# Antibody Fv designs against the polyribonucleotide nucleotidyltransferase S1 motif domain

Target, from Geobacter sulfurreducens (residues written without a prefix): GKLYMGTVKKVMDFGAFVEIFPGTDGLVHISELDTERVKNVTDVLNEGDKVLVKCIGIDKQGKIKLSRK

Starting Fv (heavy chain H: and light chain L:, each numbered sequentially): VH: QVQLQESGPGLVKPSETLSLTCTVSGGSIDKDDQAWTWIRQSPGKGLEWIGHIYPSGLTKYNPSLKSRLTISIDTSKTQFSLKLSSVTAADTAIYYCVRAEIMGYLDIWGQGTMVTVSS VL: DIQMTQSPSSLSASVGDRVTITCQASQDISNYLNWYQQKPGKAPKLLIYDATSLQTGVPSRFSGSGSGTDFTFTISSLQPEDIATYFCQHYSQLPRAFGGGTKVEIK

The predicted pose of the binder on its target:
């Protein structure tokens, strides 16, 4: 539930990996980028962008889930 | 437990439209971060990703098939579907519906259905 | 598009043998690579995700290694129930693509 200022490290078709601490990344899934439907991740985020994100959980593989909503 | 089952005609004539439905049971198809996926397998091309759809309606298609392909979802019926128009013998394959988890891991597969394109 | 070249296309080994399968990507895919097992007449089953991580319930004799373009899948001690075809698959970009498969048989 905490808010973090992160840096977009990698853009994928399904979302973006965002570094929230040195060596610690989370995934903002494409469904979590905006309250409106996002067609392509690159429509709203690019590598190097600073983004405010919220931790919303951990997925089945132990990866941190992030939201930009 | 979530199960996926393909259904549709096993024989399709050349130039016609292949139409398949995947019925999802034991769970819902309304989680925004799951992609509902079609994969096919043929002796000539092996496993081939066809495309996927999210519950939001967002679709992504293999460029090789995009001009002939429509994938649809009906969350109220817990179903998603595949239409492939103008089929040829090259479209003969086993077609699988598959759930993709958040990063595209293909974790739950249907049993597959054989579709033969023949006169 | 990214091509996955998998080798060998088939192999035959004895129970207890170490089996090694390789997969090469046509461009750098980091660790965005999965391995699947397909037994005859069945749908594929995910074994290894992100090049090295075992899916829940998968025996520890299965392992994966590599990153970038060169990846290896290993069965440390082949069992009779491991007769199957094994596929690598990348998810680095769309379209997703699979390797051609490796058919593993018992001699």

All structures and binding outcomes here were computed rather than measured.

## Candidate 1

H:p.Tyr54His with H:p.Lys60Asn probably cost much of the predicted affinity. In CDR-H2 of the baseline, still the starting design, H:Tyr54 lay against His29 and Ile30, while H:Lys60 hydrogen-bonded to Asn40 and the Lys39 backbone. The shorter replacements may have fallen short of these partners, but no reliable pose emerged.

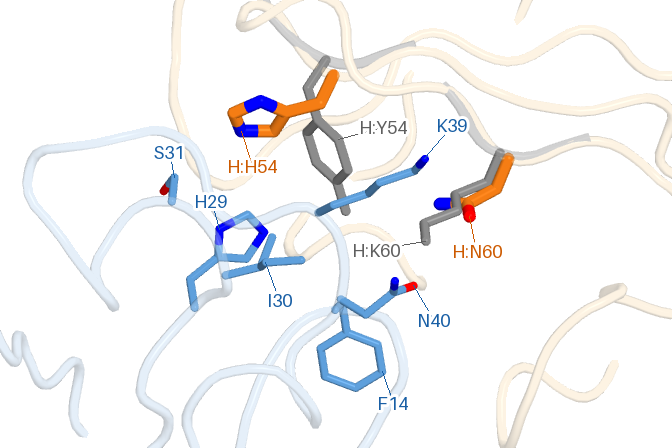
H:p.Tyr54His and H:p.Lys60Asn overlaid on the baseline pose near His29, Ile30, Lys39 and Asn40, with old side chains gray, new ones orange and target residues blue. These views use one predicted model apiece and draw its polar contacts as dashes; a bond that most other predictions lack is treated as absent in the text.

## Candidate 2

The H:p.Asp33Ser and L:p.Tyr32Asp variant was predicted to bind far less avidly than the baseline. H:Asp33 in CDR-H1 had touched His29 and paired with Lys65, and L:Tyr32 in CDR-L1 had covered Met12 and Phe17. The complex became uncertain, plausibly because serine cannot form a salt bridge and aspartate suits nonpolar surfaces poorly.

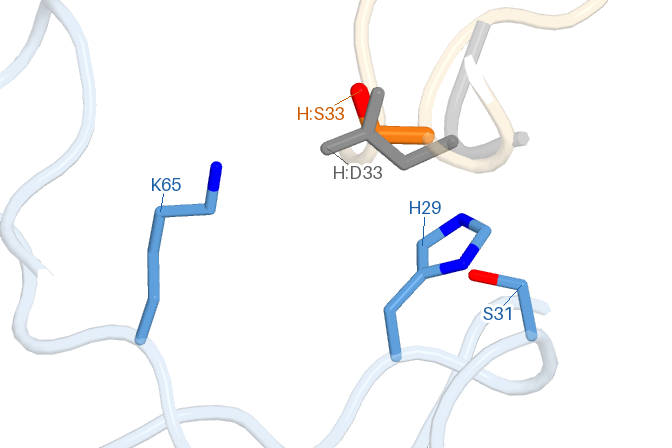
H:p.Asp33Ser overlaid on the baseline pose near His29 and Lys65.

## Candidate 3

The modelled outcome of H:p.Glu101Ile with L:p.Arg96Gln was a large loss of engagement. H:Glu101 in CDR-H3 had formed a salt bridge with the target's Lys60, and L:Arg96 in CDR-L3 another with Asp13. Both swaps removed a charge, and without a dependable pose their effects could not be separated.

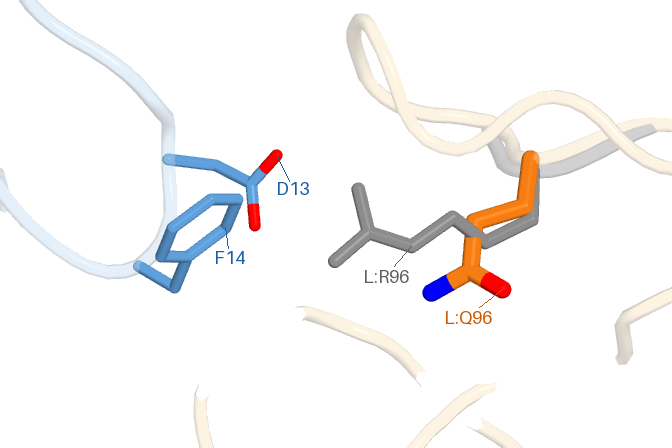
L:p.Arg96Gln overlaid on the baseline pose near Asp13 and Phe14.

## Candidate 4

For H:p.Tyr54Thr with L:p.Tyr32Asn, the prediction was a steep fall in affinity. The placement was unresolved. Small polar side chains probably could not replace the rings that had covered His29 and Ile30 on one side, and Met12 and Phe17 on the other.

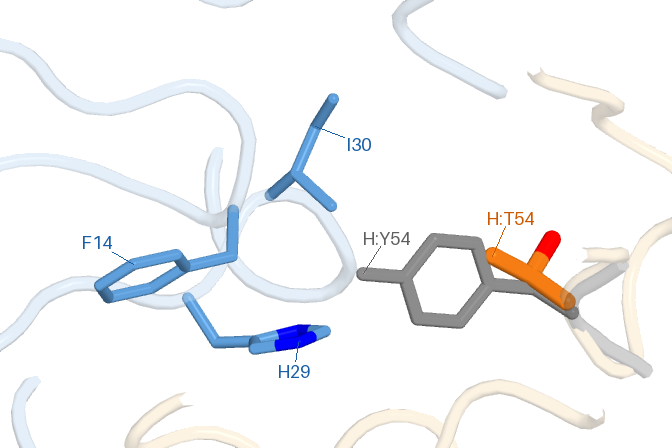
H:p.Tyr54Thr overlaid on the baseline pose near His29 and Ile30.

## Candidate 5

The H:p.Lys60Arg and L:p.Tyr91Asp variant was expected to bind much more weakly. No trustworthy pose was found. Arginine preserved the charge beside Lys39 and Asn40, so the harsher change was arguably in CDR-L3, where a carboxylate replaced the ring resting on Phe14.

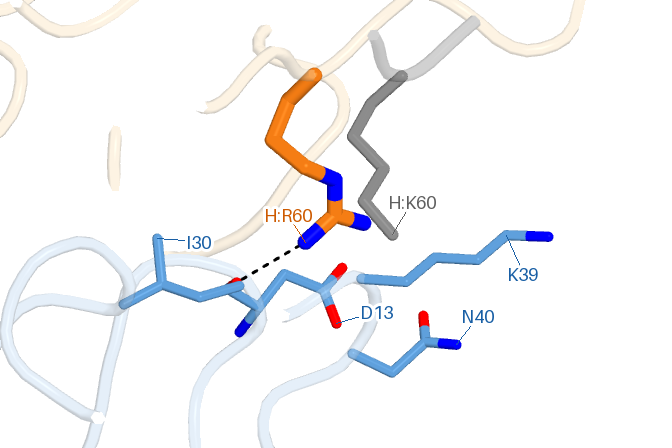
H:p.Lys60Arg near Lys39 and Asn40.

## Candidate 6

Computed engagement dropped sharply with L:p.Gln93Leu and L:p.Arg96Leu. L:Gln93 had only grazed Asp13, whereas L:Arg96 had paired with its charge. The binding geometry was unclear, but two leucines would offer that carboxylate no polar partner.

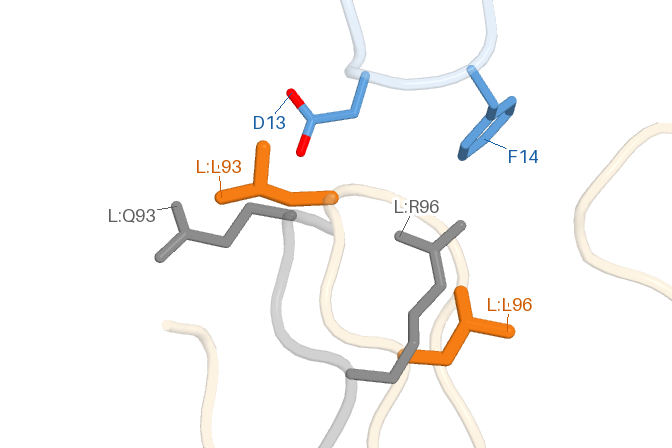
L:p.Gln93Leu and L:p.Arg96Leu near Asp13 and Phe14.

## Candidate 7

H:p.Asp33Asn with H:p.Leu58Trp probably meant a major loss of predicted affinity. Asparagine lacked the charge that had paired with Lys65, and tryptophan may have crowded the spot where H:Leu58 in CDR-H2 met Lys39. The model settled on no pose that could distinguish these explanations.

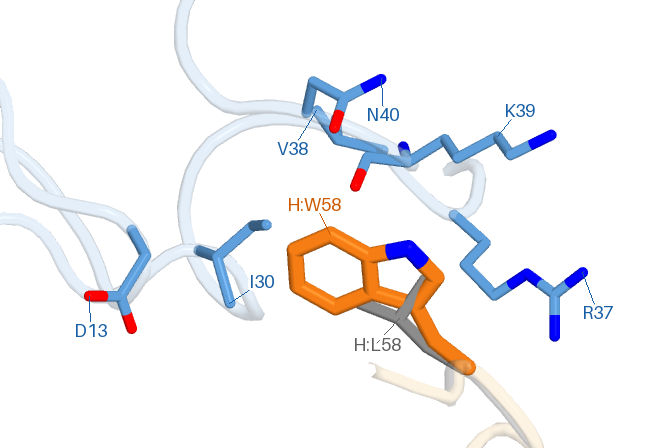
H:p.Leu58Trp overlaid on the baseline pose near Arg37, Val38 and Lys39.

## Candidate 8

The H:p.Lys60Arg and H:p.Ile102Met variant was predicted to bind more avidly, and both swaps entered the baseline. H:Arg60 kept the hydrogen bond to the Lys39 backbone but not to Asn40. In CDR-H3, H:Met102 retained isoleucine's packing against Leu27, His29, Asp59 and Lys65, without its backbone hydrogen bond to His29. Elsewhere, L:Gln55 gained a hydrogen bond to Gln61 and H:Tyr54 left Ile30.

Flexible methionine may have fitted better, though the contacts did not clearly explain the gain. Arginine's acceptance here cast further suspicion on L:p.Tyr91Asp in candidate 5.

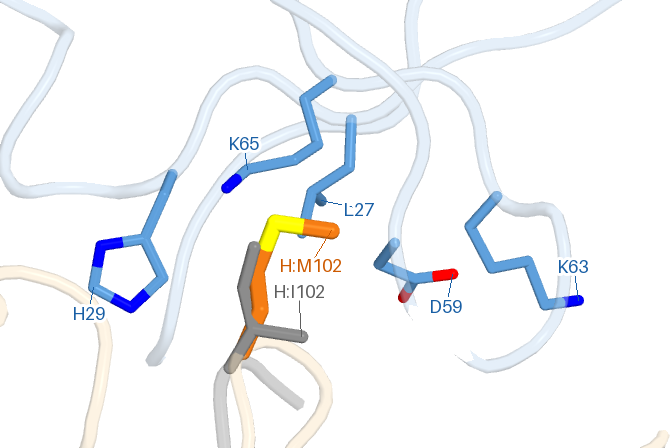
H:p.Ile102Met among Leu27, His29, Asp59 and Lys65.

## Candidate 9

The modelled result of H:p.Met102Leu with L:p.Tyr49Ala was weaker engagement. H:Leu102 touched His29 and Asp59 and regained the backbone hydrogen bond, but lost Leu27 and Lys65. Framework residue L:Ala49 still met Gln61, with a much smaller side chain. Since isoleucine had reached all four partners of H:102, shape seemed to matter beyond hydrophobicity.

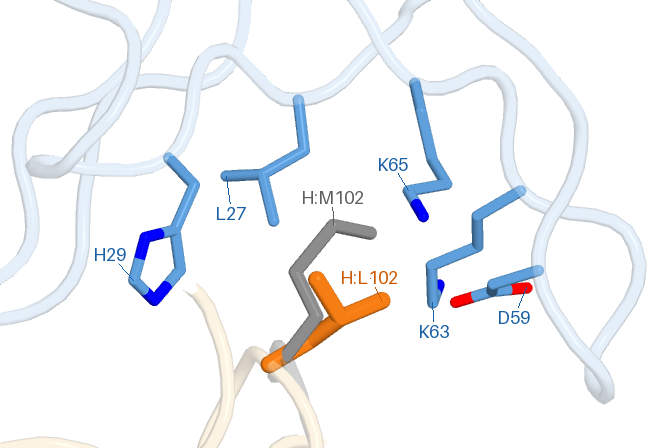
H:p.Met102Leu near Leu27, His29, Asp59 and Lys65.

## Candidate 10

For H:p.Tyr54Glu with L:p.Arg96Tyr, predicted affinity was far below the baseline. H:Glu54 kept contact with His29 and hydrogen-bonded to it, but L:Tyr96 gave up the Asp13 salt bridge and only brushed Met12 and Phe14. The pose shifted, separating H:Leu58 and H:Arg60 from Lys39 and bringing H:Asp32 near the like-charged target Glu32. New contacts, including a backbone hydrogen bond from H:Asp32 to His29, apparently could not compensate.

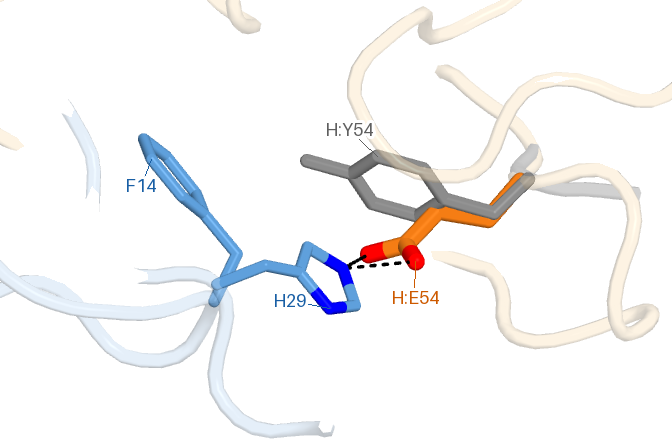
H:p.Tyr54Glu near Phe14 and His29, with the old binder laid onto the new pose.

## Candidate 11

The H:p.Asp33Tyr and H:p.Tyr54Ile variant was expected to bind far less well. Both original residues had leaned on His29, and H:Asp33 had also paired with Lys65. No credible pose remained, perhaps because the swaps removed that charge and reshaped both surfaces facing the histidine.

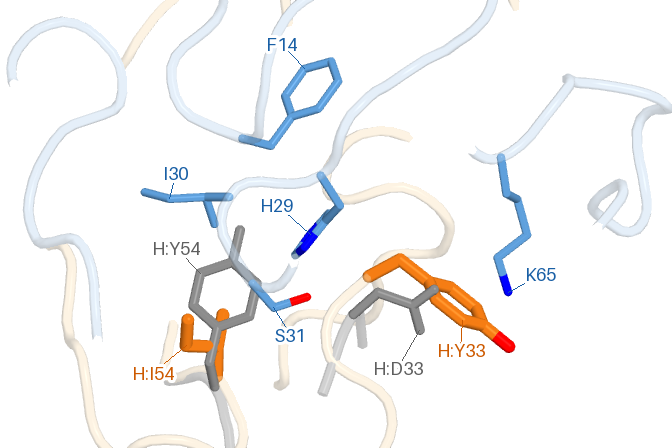
H:p.Asp33Tyr and H:p.Tyr54Ile overlaid on the baseline pose near His29 and Lys65.

## Candidate 12

H:p.Asp32Gly with H:p.Ser56Thr left computed engagement essentially unchanged, and neither was kept. In CDR-H1, glycine skimmed His29 and Ser31 as aspartate had. In CDR-H2, threonine preserved serine's packing and backbone hydrogen bond with Arg37. A marginal contact and a main-chain bond presumably demanded little of these side chains.

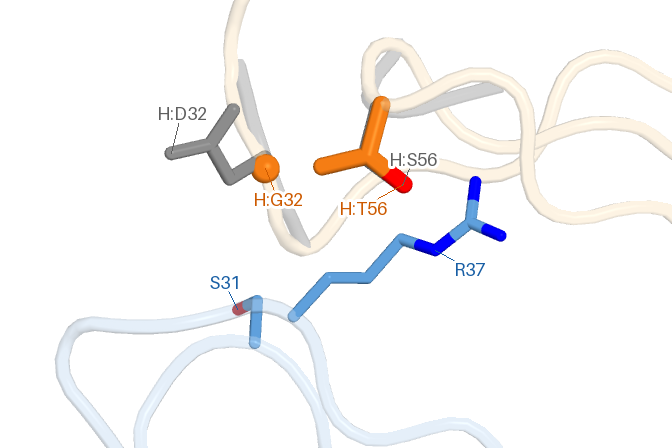
H:p.Asp32Gly and H:p.Ser56Thr near Ser31 and Arg37.

## Candidate 13

L:p.Tyr32Phe with L:p.Asp50Glu probably made no real difference to predicted affinity, so the baseline stood. L:Phe32 still covered Met12 and Phe17 and added Lys10, while L:Glu50 in CDR-L2 maintained the Lys63 salt bridge. L:Gln55 lost its bond to Gln61. Keeping the ring and the negative charge appeared sufficient.

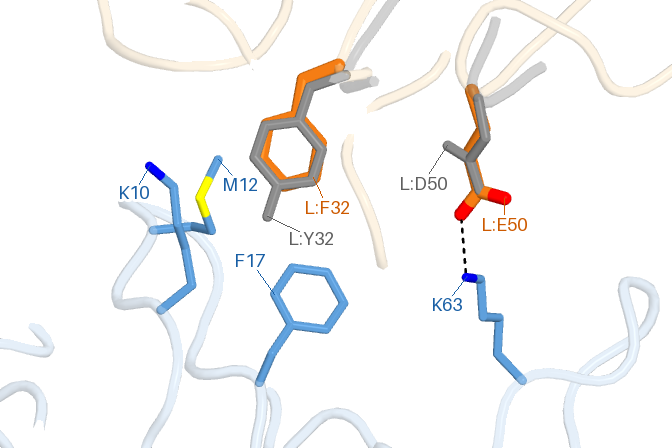
L:p.Tyr32Phe and L:p.Asp50Glu near Lys10, Met12, Phe17 and Lys63.

## Candidate 14

The H:p.Tyr54Gln and H:p.Tyr105Asn variant was predicted to bind much less avidly. Amides replaced the rings against His29 and, in CDR-H3, Gln61. Lost packing area was a plausible cause, although the pose was too uncertain to confirm it.

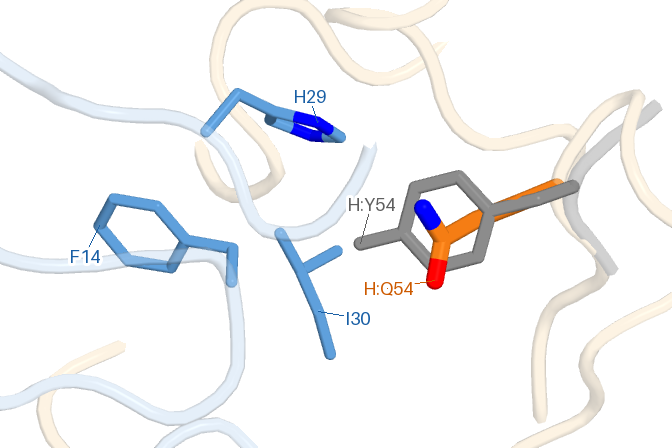
H:p.Tyr54Gln overlaid on the baseline pose near His29.

## Candidate 15

The modelled effect of L:p.Tyr32Gly with L:p.Tyr49Asn was a severe loss. No convincing complex formed. Glycine left no side chain to cover Met12 and Phe17, and asparagine offered Gln61 less surface, which probably weakened the light chain's hold.

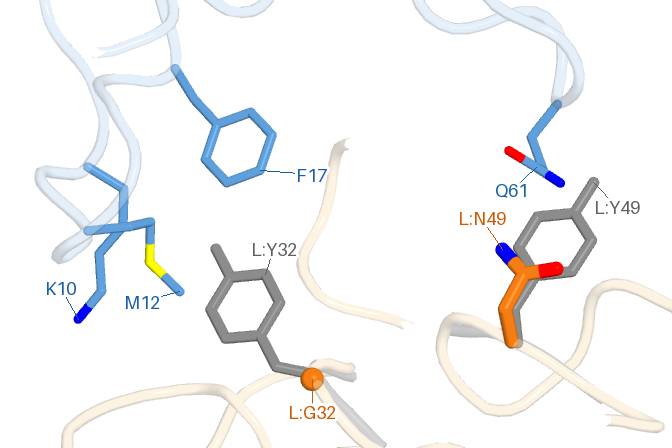
L:p.Tyr32Gly and L:p.Tyr49Asn overlaid on the baseline pose near Met12, Phe17 and Gln61.

## Candidate 16

For H:p.Glu101Gly with H:p.Asp107Tyr, the prediction was a gain in affinity, and both joined the baseline. Each CDR-H3 acid had formed a salt bridge with the target's Lys60. H:Gly101 made no lasting contact, whereas H:Tyr107 packed against Gln61 and hydrogen-bonded to it. An unfavorable approach of H:Arg99 to Lys60 disappeared, as did the contact of L:Tyr32 with Phe17.

The new Gln61 contacts and reduced repulsion may have outweighed both bridges. In hindsight, candidate 3 more likely suffered from introducing isoleucine or losing L:Arg96 than from losing the glutamate.

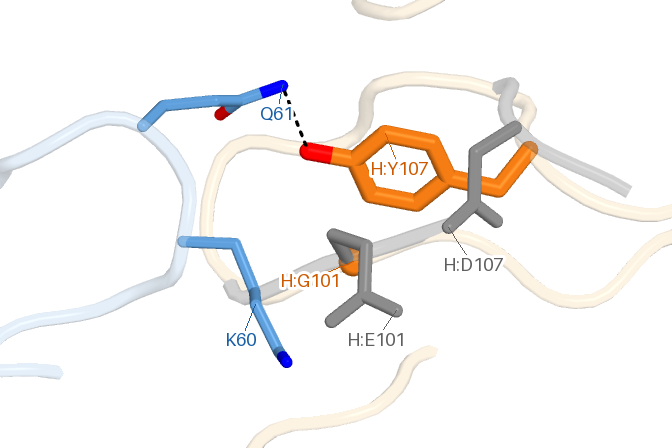
H:p.Glu101Gly and H:p.Asp107Tyr near the target's Lys60 and Gln61.

## Candidate 17

The H:p.Leu58Met and H:p.Met102Ser variant was expected to bind less tightly than the baseline. H:Met58 traded Lys39 for Ile30 and Arg37, while H:Ser56 lost its hold on Arg37. H:Ser102 touched and backbone-bonded to His29 but no longer reached Leu27, Asp59 or Lys65. Packing gained by H:Met103 on Leu27 and L:Tyr32 on Phe17 seemingly did not make up the difference.

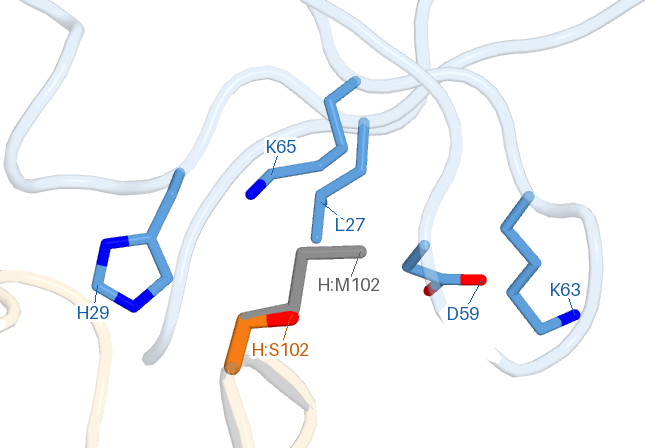
H:p.Met102Ser near Leu27, His29, Asp59 and Lys65.

## Candidate 18

Computed engagement fell heavily with H:p.Asp32Glu and H:p.Gly104Pro. H:Glu32 turned a glancing contact with His29 into a backbone hydrogen bond, but H:Asp33 and H:Ser56 lost theirs to His29 and Arg37. H:Met102 left Asp59 and gained Phe14, and L:Tyr32 gained Lys10. Neither glycine nor proline at H:104 held a steady target contact, so any harm from proline was probably indirect, through constraining CDR-H3.

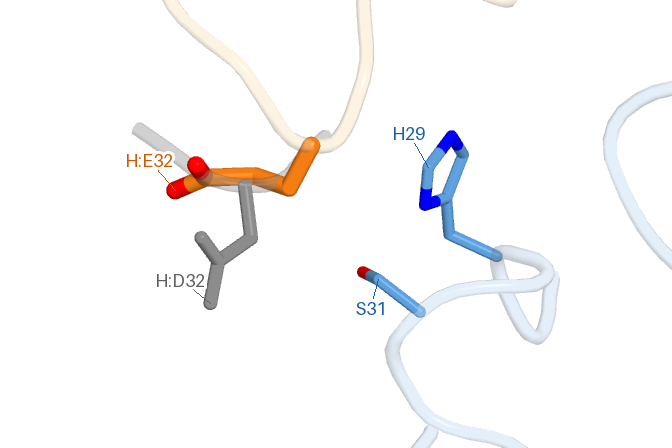
H:p.Asp32Glu near His29 and Ser31.

## The final design and the target's preferences

Candidate 16 was the best overall, carrying H:p.Lys60Arg, H:p.Glu101Gly, H:p.Ile102Met and H:p.Asp107Tyr. It had a confidently modelled interface and was predicted to bind far better than the start.

Final sequence: VH: QVQLQESGPGLVKPSETLSLTCTVSGGSIDKDDQAWTWIRQSPGKGLEWIGHIYPSGLTRYNPSLKSRLTISIDTSKTQFSLKLSSVTAADTAIYYCVRAGMMGYLYIWGQGTMVTVSS VL: DIQMTQSPSSLSASVGDRVTITCQASQDISNYLNWYQQKPGKAPKLLIYDATSLQTGVPSRFSGSGSGTDFTFTISSLQPEDIATYFCQHYSQLPRAFGGGTKVEIK

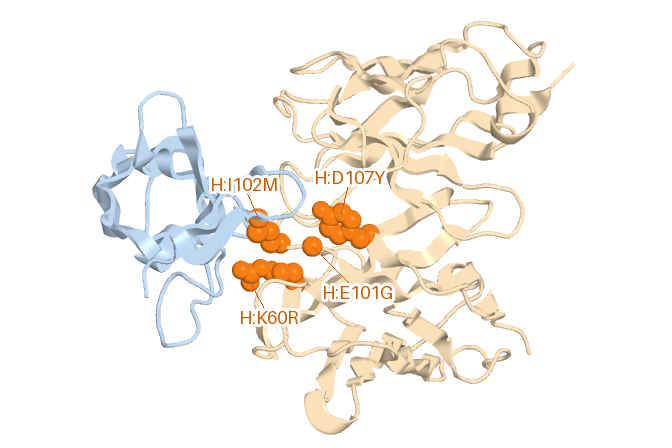
The final complex, with the target pale blue, the binder pale orange and the changed side chains as orange spheres.

Because swaps came in pairs, the preferences at individual positions remained inferences. At the center, the predictions favored a long, flexible, nonpolar residue at H:102, spanning Leu27, His29, Asp59 and Lys65, beside H:Met103 on Phe14, Phe17 and Lys63. Around these they favored aromatic rings: H:54 against His29, L:32 against Met12, L:91 against Phe14, and H:105, H:107 and L:49 around Gln61.

They also favored matched charges, with acids at H:33 for Lys65 and L:50 for Lys63, and arginine at L:96 for Asp13. CDR-H2 held Arg37 through serine or threonine at H:56, and Lys39 through H:Leu58 and a long basic residue at H:60. The salt bridges to the target's Lys60 appeared dispensable.

The changes to avoid, on these predictions, were replacing the contact tyrosines with nonaromatic residues, removing the charge at H:33 or L:96, putting leucine or serine at H:102 and, more tentatively, introducing tryptophan at H:58 or proline at H:104.